Engineer: The target is a DUF3489 domain-containing protein from an uncultured Erythrobacter species, or possibly one domain of it: MSKKAKLIQLMKRKEGVSLADASKALEWQPHTVRAAISRLRKDGHAIELTNTAKGNRYVLKAGDDA

The starting antibody Fv, with heavy (H:) and light (L:) chains each numbered sequentially, is: VH: QVQLQESGPGLVEPSGTLSLTCAVSGGSVSSSRFWTWVRQTPGTGLEWIGEIYAGEYTFYNPSLKSRVTISVDKSKNQFSLKLSSVIAADTAAYYCARLGNDLYAFAYWGQGTLVTVSS VL: DIQMTQSPSSLSASVGDRVSITCRASQNIDDDLNWYQQKPGKAPKLLINAANTLQSGVPSRVSGSGSGTDFTLTISSLQSEDFATYYCQQYYSLPYTFGQGTKVEIK

Predicted structure:
Amino acid sequence: MSKKAKLIQLMKRKEGVSLADASKALEWQPHTVRAAISRLRKDGHAIELTNTAKGNRYVLKAGDDA
Amino acid sequence: QVQLQESGPGLVEPSGTLSLTCAVSGGSVSSSRFWTWVRQTPGTGLEWIGEIYAGEYTFYNPSLKSRVTISVDKSKNQFSLKLSSVIAADTAAYYCARLGNDLYAFAYWGQGTLVTVSS
Amino acid sequence: DIQMTQSPSSLSASVGDRVSITCRASQNIDDDLNWYQQKPGKAPKLLINAANTLQSGVPSRVSGSGSGTDFTLTISSLQSEDFATYYCQQYYSLPYTFGQGTKVEIK
Repeated sequence: MSKKAKLIQLMKRKEGVSLADASKALEWQPHTVRAAISRLRKDGHAIELTNTAKGNRYVLKAGDDA
Repeated sequence: QVQLQESGPGLVEPSGTLSLTCAVSGGSVSSSRFWTWVRQTPGTGLEWIGEIYAGEYTFYNPSLKSRVTISVDKSKNQFSLKLSSVIAADTAAYYCARLGNDLYAFAYWGQGTLVTVSS
Repeated sequence: DIQMTQSPSSLSASVGDRVSITCRASQNIDDDLNWYQQKPGKAPKLLINAANTLQSGVPSRVSGSGSGTDFTLTISSLQSEDFATYYCQQYYSLPYTFGQGTKVEIK
């Protein structure tokens, strides 16, 4: 599984993933995680930054299908 | 409305490659959605095989190890399953499916196709 | 892998009966559980997602409950169209896994 696929898996979870946890799981610097998320958003993936009880988390949402 | 239809050979020889295609209508296989293969046998029940997200990112059941490949043909609006080195236990009904808009439940299913592994 | 164990494996019931099917996960899955109905020769049909959220078009006699490891599907007054096999499925982690099914038969 590629690291981008792993990032998508982490964000697909109902609570999403924090920047810190994604950075640790992927062995990426935080800025690399943010850059990957920015590129995914530019490619049309719906990724929201949501304030939760556990802090800010990136959550994958269903994008526009049609 | 999204609709899914499986096609492919119903009989595969042991050690061969099972190859199925799912035709997608009412939506794009390249969309930000998860396109999935599931199989069903009386012995193992329903088993998630794997999925492809947005035509690019693949996720596979570890139980099928490196025998499985899921891919997309954007020009035909189809996604495919290949399962190599098949054995009798791979005999099953194979379904293609898609997660609904919540990304957590299989809301759309093909009708299924039986594949038998037999000499 | 998270193992999903359904109980009972089959049951016999009459129209009008209340039936309950349980599903147990081998670890906590929060409420990340779906229920499906399947009739012979057909694909599974989604009934409930997130343990208790009814899908559009599913009759209100069908309900789900539970969280953590123990979940229940209940049909409050069984109808002829409810005779089928029911599956639970977790989506807490990959690989997604299904229960072995519960066949609801006419008594």

Analyst: All structures and binding effects here are computational estimates that experiments would have to confirm.

Engineer: Would you keep or drop the mutant with L:Asp31 to Trp, in CDR-L1?

Analyst: Drop it; predicted binding suffers. L:Asp31 forms a salt bridge with target Lys14, a loop residue, whereas the uncharged Trp only rests against it. Neighboring L:Asp32 also loses its bridge to that lysine, so the bulky ring may be disturbing the whole acidic patch.

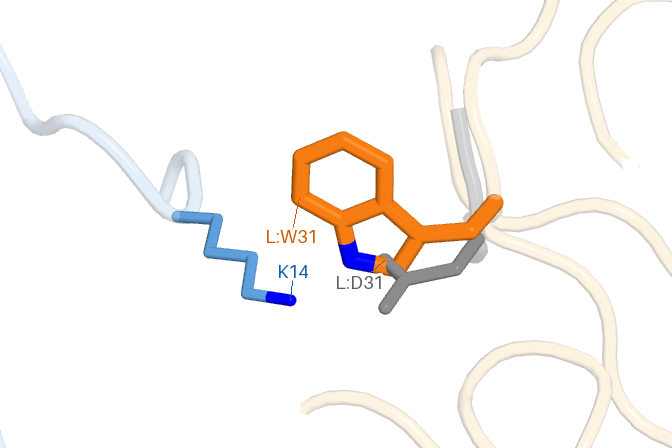
L:Asp31 to Trp beside target Lys14, with the old side chain gray, the new one orange and the target blue. Throughout, dashed lines are the polar contacts of just the one model drawn; the discussion ignores those that don't recur across predictions.

Engineer: How would you tag L:Asp32 to Phe with L:Tyr92 to Gln: better, worse or tie?

Analyst: Far worse than the starting design, by prediction. Phe trades a salt bridge to target Lys14 for nonpolar contact, and the CDR-L3 backbone hydrogen bond from L:Tyr92 to target Arg13 disappears. H:Tyr104 also loses its bond to the target Lys12 backbone. A new backbone bond between H:Ser32 and target Gly63 apparently cannot compensate.

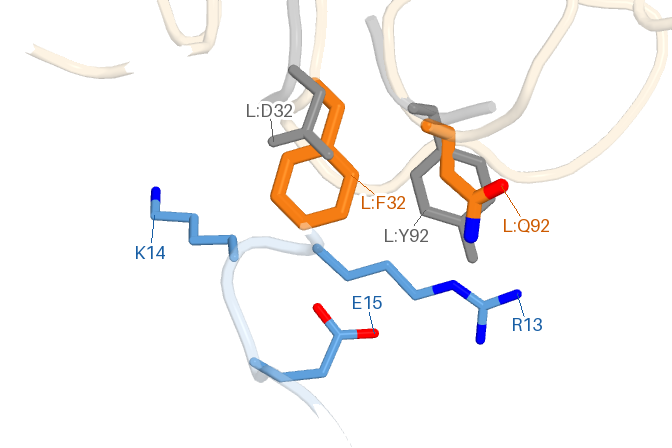
L:Asp32 to Phe and L:Tyr92 to Gln, with target Arg13, Lys14 and Glu15.

Engineer: What do H:Ser32 to Ala and L:Asp30 to Lys do to affinity?

Analyst: They raise predicted affinity, making this the best design so far. L:Asp30 sits near target Glu15, so Lys plausibly relieves a repulsion, though it hardly reaches the glutamate. L:Tyr91 now lies against target Lys14 and hydrogen-bonds to it. In CDR-H1, Ser grazes target Gly44, His45 and Gly63, and Ala only Gly63. Both changes carry forward, and either could be responsible.

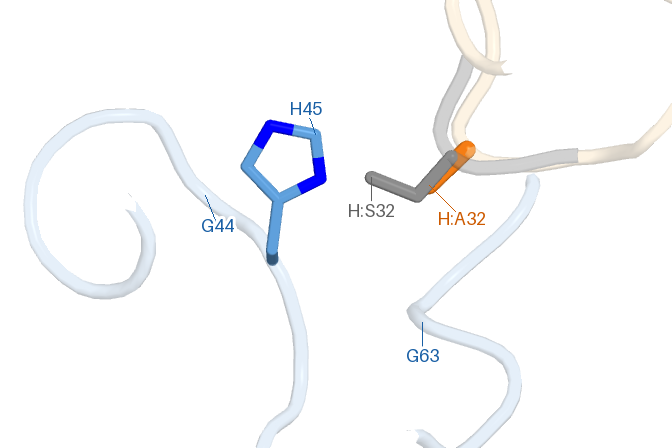
H:Ser32 to Ala, with target Gly44, His45 and Gly63.

Engineer: Keep or drop H:Thr58 to Leu with H:Leu99 to Ile?

Analyst: Drop it; modelled binding falls below the best design so far. Position 58 in CDR-H2 stays at the fringe near target Ala5, and position 99 in CDR-H3 loses its faint touch on target Lys12. L:Lys30 gains a salt bridge to target Glu15, but L:Tyr91 stops nestling against target Lys14. These small shifts offer no clear explanation.

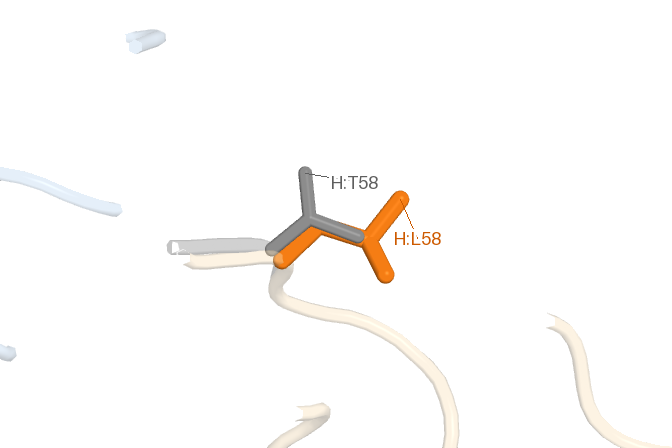
H:Thr58 to Leu, with no target residue near enough to draw.

Engineer: Better, worse or tie for H:Phe34 to Leu with H:Leu103 to Ile?

Analyst: Far worse in the prediction, and the complex can no longer be modelled reliably. H:Phe34 in CDR-H1 normally covers target Lys12 and Leu60, while H:Leu103 in CDR-H3 lies along target Leu60, Lys61 and Ala62. Reshaping both may undermine a shared hydrophobic patch, but the new contacts are unknown.

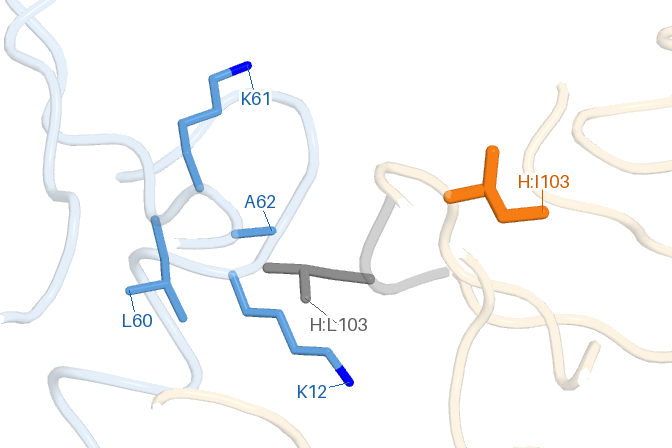
H:Leu103 to Ile, laid onto the earlier design's pose, with target Lys12, Leu60, Lys61 and Ala62.

Engineer: How does H:Leu99 to His affect affinity?

Analyst: It raises computed affinity and joins the best design so far. Leu skims target Lys12 and His merely skims target Ala62, so the benefit is probably indirect. H:Leu103 now reaches target Lys12, H:Ala32 makes a backbone hydrogen bond with target Gly63, and L:Lys30 pairs with target Glu15. These seem to outweigh losses that include L:Tyr91's hydrogen bond to target Lys14 and H:Tyr57's contact with target Leu40.

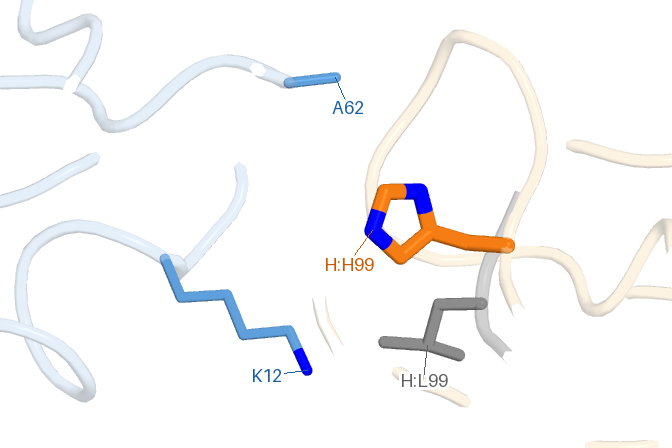
H:Leu99 to His, with target Lys12 and Ala62.

Engineer: Would you keep H:Ser28 to Ile with H:Gly100 to Gln?

Analyst: Either way; predicted binding hardly shifts, so neither is carried forward. Ile leans on the target's terminal Ala66, which Ser only brushes, while Gln loses Gly's marginal contact with target Ala62. Covering a probably mobile chain end may be worth little.

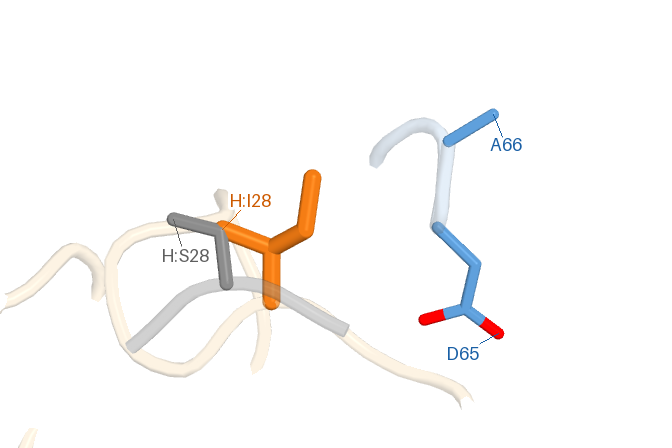
H:Ser28 to Ile, with target Asp65 and Ala66.

Engineer: What tag goes on H:Arg33 to Leu with L:Asp31 to Gln?

Analyst: A predicted tie, leaving the best design so far unchanged. H:Arg33 gives up a hydrogen bond to the target Gly63 backbone and a salt bridge to target Asp65, while Leu lies along target Ala62, Gly63, Asp65 and Ala66. Gln loses contact with target Lys14. The new packing may offset these losses, or the bridges may be dispensable, which would suggest that Trp's trouble at L:31 comes from its bulk.

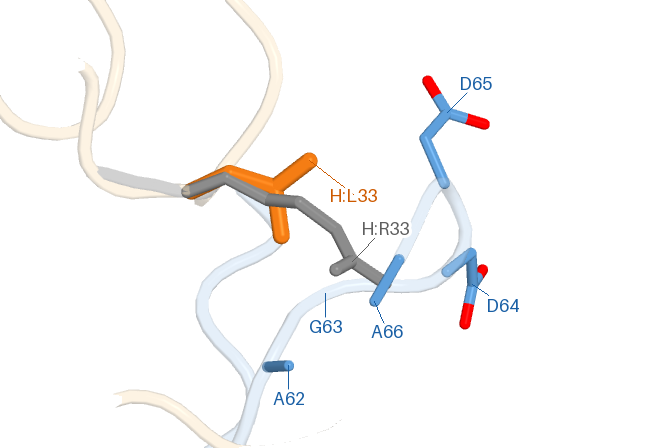
H:Arg33 to Leu, with target Ala62, Gly63, Asp64, Asp65 and Ala66.

Engineer: What happens to affinity with H:Phe34 to Gly and L:Leu94 to Val?

Analyst: Predicted affinity drops sharply. Gly has no side chain to cover target Lys12 and Leu60, and the shorter Val in CDR-L3 scarcely reaches target Gln9, which Leu rests against. H:Tyr104 and L:Tyr96 both lose their hydrogen bonds to target Lys12, suggesting that the pocket around this helical residue loosens.

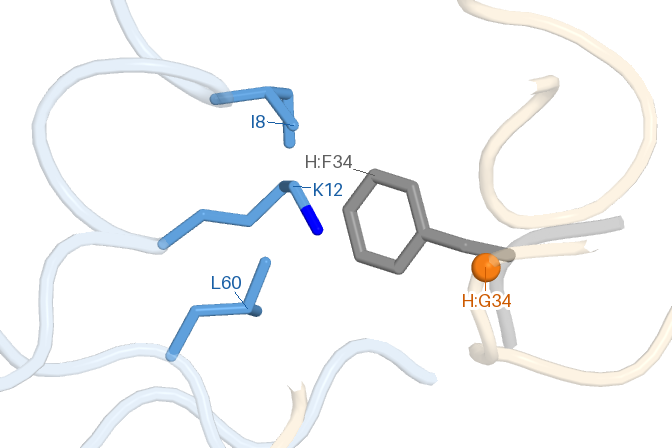
H:Phe34 to Gly, with target Ile8, Lys12 and Leu60.

Engineer: Keep or drop H:Phe34 to Leu with L:Tyr96 to Glu?

Analyst: Drop it; modelled binding suffers badly. Glu replaces Tyr's hydrogen bond to target Lys12 with a salt bridge, but Leu touches only that lysine and misses target Leu60. H:Tyr104 loses both its packing and its backbone bond there. Added charge apparently cannot replace the aromatic enclosure, though the blame cannot be split between the changes.

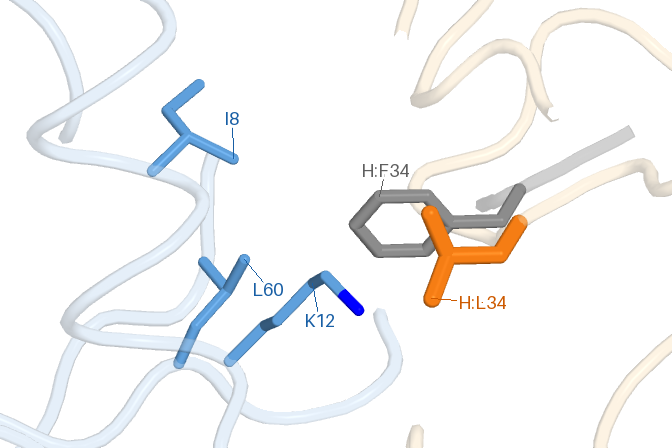
H:Phe34 to Leu, with target Ile8, Lys12 and Leu60.

Engineer: Is L:Pro95 to Lys better, worse or a tie?

Analyst: Better, by prediction, and it becomes part of the best design so far. Neither residue makes lasting contact with the target, so contacts don't explain the gain. Replacing the rigid proline might let CDR-L3 settle differently, but that is conjecture.

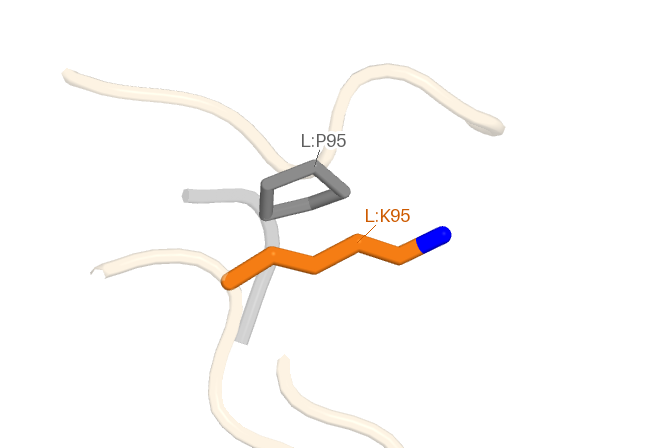
L:Pro95 to Lys, with no target residue near enough to draw.

Engineer: What does H:Phe34 to His do to affinity?

Analyst: It lowers computed affinity. His stays against target Lys12 and adds a hydrogen bond to it, but loses target Leu60, and H:Ala32's backbone bond to target Gly63 goes too. This lone change suggests that the site prefers a nonpolar ring spanning the lysine and leucine, consistent with the Leu and Gly mutants.

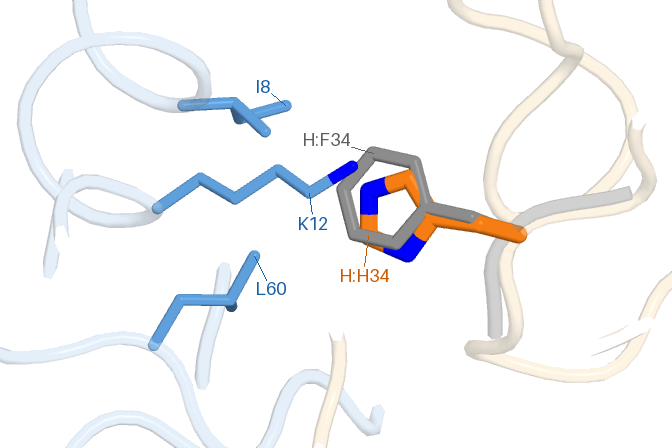
H:Phe34 to His, with target Ile8, Lys12 and Leu60.

Engineer: Would you keep L:Leu94 to Phe?

Analyst: Either way; predicted binding is about the same, and Leu stays. Leu touches target Gln9 and Lys12, while Phe retains only Gln9. The larger ring seems to fit beside this helix without adding anything useful.

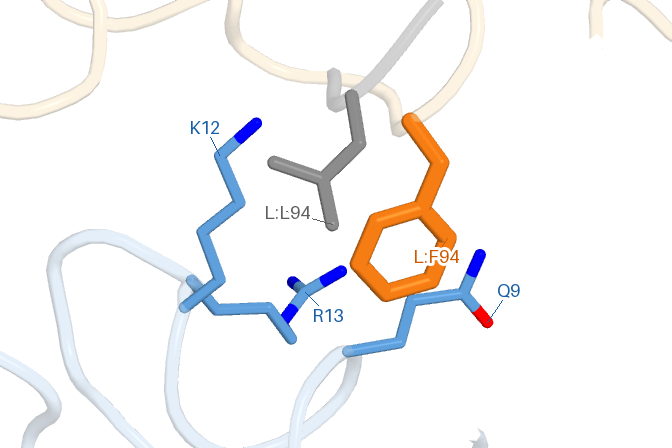
L:Leu94 to Phe, with target Gln9, Lys12 and Arg13.

Engineer: How do you tag H:Asn101 to Met with H:Leu103 to Ile?

Analyst: Worse, as modelled. Met, like Asn, only grazes target Ala62. Ile keeps target Lys61 and Ala62 but loses Lys12 and Leu60, perhaps because its branch near the backbone limits its reach. H:Phe59 also leaves target Ala5. Extra contacts from H:Arg33 and H:Tyr104 don't appear to make up for this, although Met may share the blame.

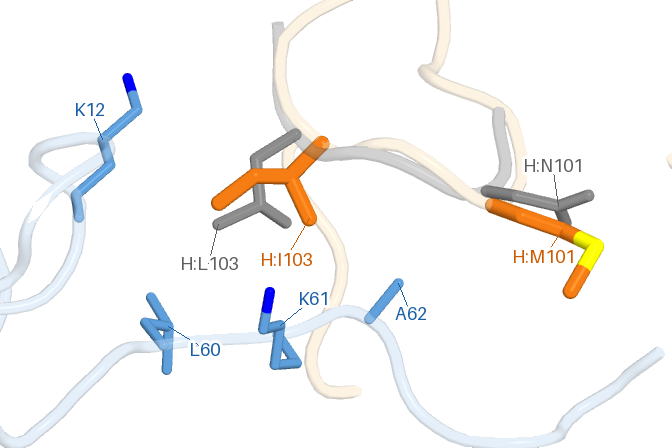
H:Leu103 to Ile and H:Asn101 to Met, with target Lys12, Leu60, Lys61 and Ala62.

Engineer: And the effect of H:Leu103 to Phe on affinity?

Analyst: Nothing meaningful; predicted affinity holds steady, so Leu remains. Phe preserves the contacts with target Lys12, Leu60, Lys61 and Ala62, suggesting that spanning this surface matters more than aromaticity. H:Arg33 and H:Tyr104 gain hydrogen bonds to the target backbone, while H:Ala32 loses its own.

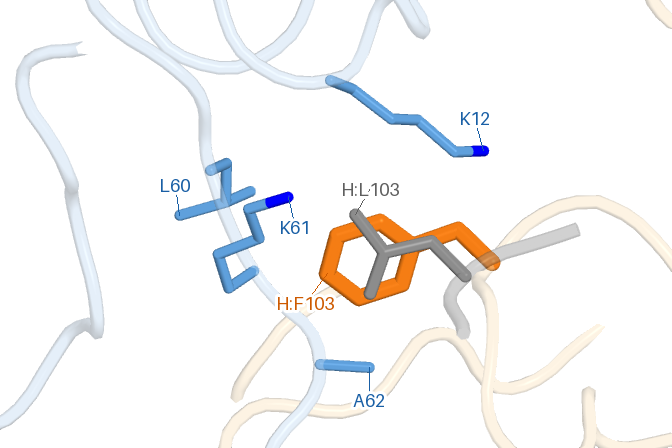
H:Leu103 to Phe, with target Lys12, Leu60, Lys61 and Ala62.

Engineer: Keep or drop H:Arg33 to Thr with L:Asp32 to Gln?

Analyst: Drop it; predicted binding weakens. The short Thr loses Arg's hydrogen bond to target Gly63 and its contact with target Asp65, without the broad packing Leu offers. Gln lies against target Lys14 but cannot form Asp's salt bridge. Either loss could matter, despite added contact between L:Lys30 and target Glu15.

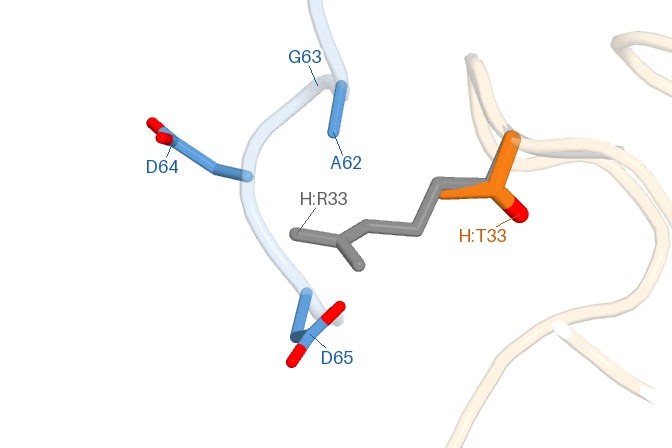
H:Arg33 to Thr, with target Ala62, Gly63, Asp64 and Asp65.

Engineer: Which design comes out best overall?

Analyst: The one combining H:Ser32 to Ala, H:Leu99 to His, L:Asp30 to Lys and L:Pro95 to Lys. It is predicted to bind far better than the start, with a confidently modelled interface: VH: QVQLQESGPGLVEPSGTLSLTCAVSGGSVSSARFWTWVRQTPGTGLEWIGEIYAGEYTFYNPSLKSRVTISVDKSKNQFSLKLSSVIAADTAAYYCARHGNDLYAFAYWGQGTLVTVSS VL: DIQMTQSPSSLSASVGDRVSITCRASQNIKDDLNWYQQKPGKAPKLLINAANTLQSGVPSRVSGSGSGTDFTLTISSLQSEDFATYYCQQYYSLKYTFGQGTKVEIK

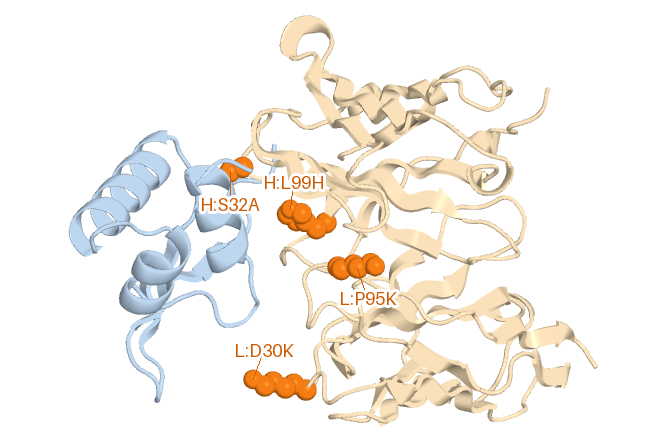
The whole final complex, with the target pale blue, the binder pale orange and side chains that differ from the start as orange spheres.

Engineer: What does this target want from a binder?

Analyst: The predictions favor enclosing target Lys12, with a salt bridge from H:Glu51, hydrogen bonds from H:Tyr104 and L:Tyr96, and nonpolar cover extending to target Leu60 from H:Phe34 and Leu or Phe at H:103. Leu or Phe at L:94 suits target Gln9. Target Lys14 appears to prefer an acidic partner, especially L:Asp32, while Lys at L:30 avoids a like charge near target Glu15.

The models also place H:Tyr53, H:Tyr57 and H:Phe59 around target Ile8, and H:Arg98 against target Asp65, though these positions, like H:Glu51 and H:Tyr104, are never varied. The target's tail seems to accept Arg or Leu at H:33, and the indirect gains favor His at H:99 and Lys at L:95.

The predictions argue against smaller or polar residues at H:34 and, less firmly because they come from paired changes, against Ile at H:103 and losing the charge at L:32. They also disfavor Trp at L:31, and trading away packing around target Lys12 and Leu60 for an extra polar bond.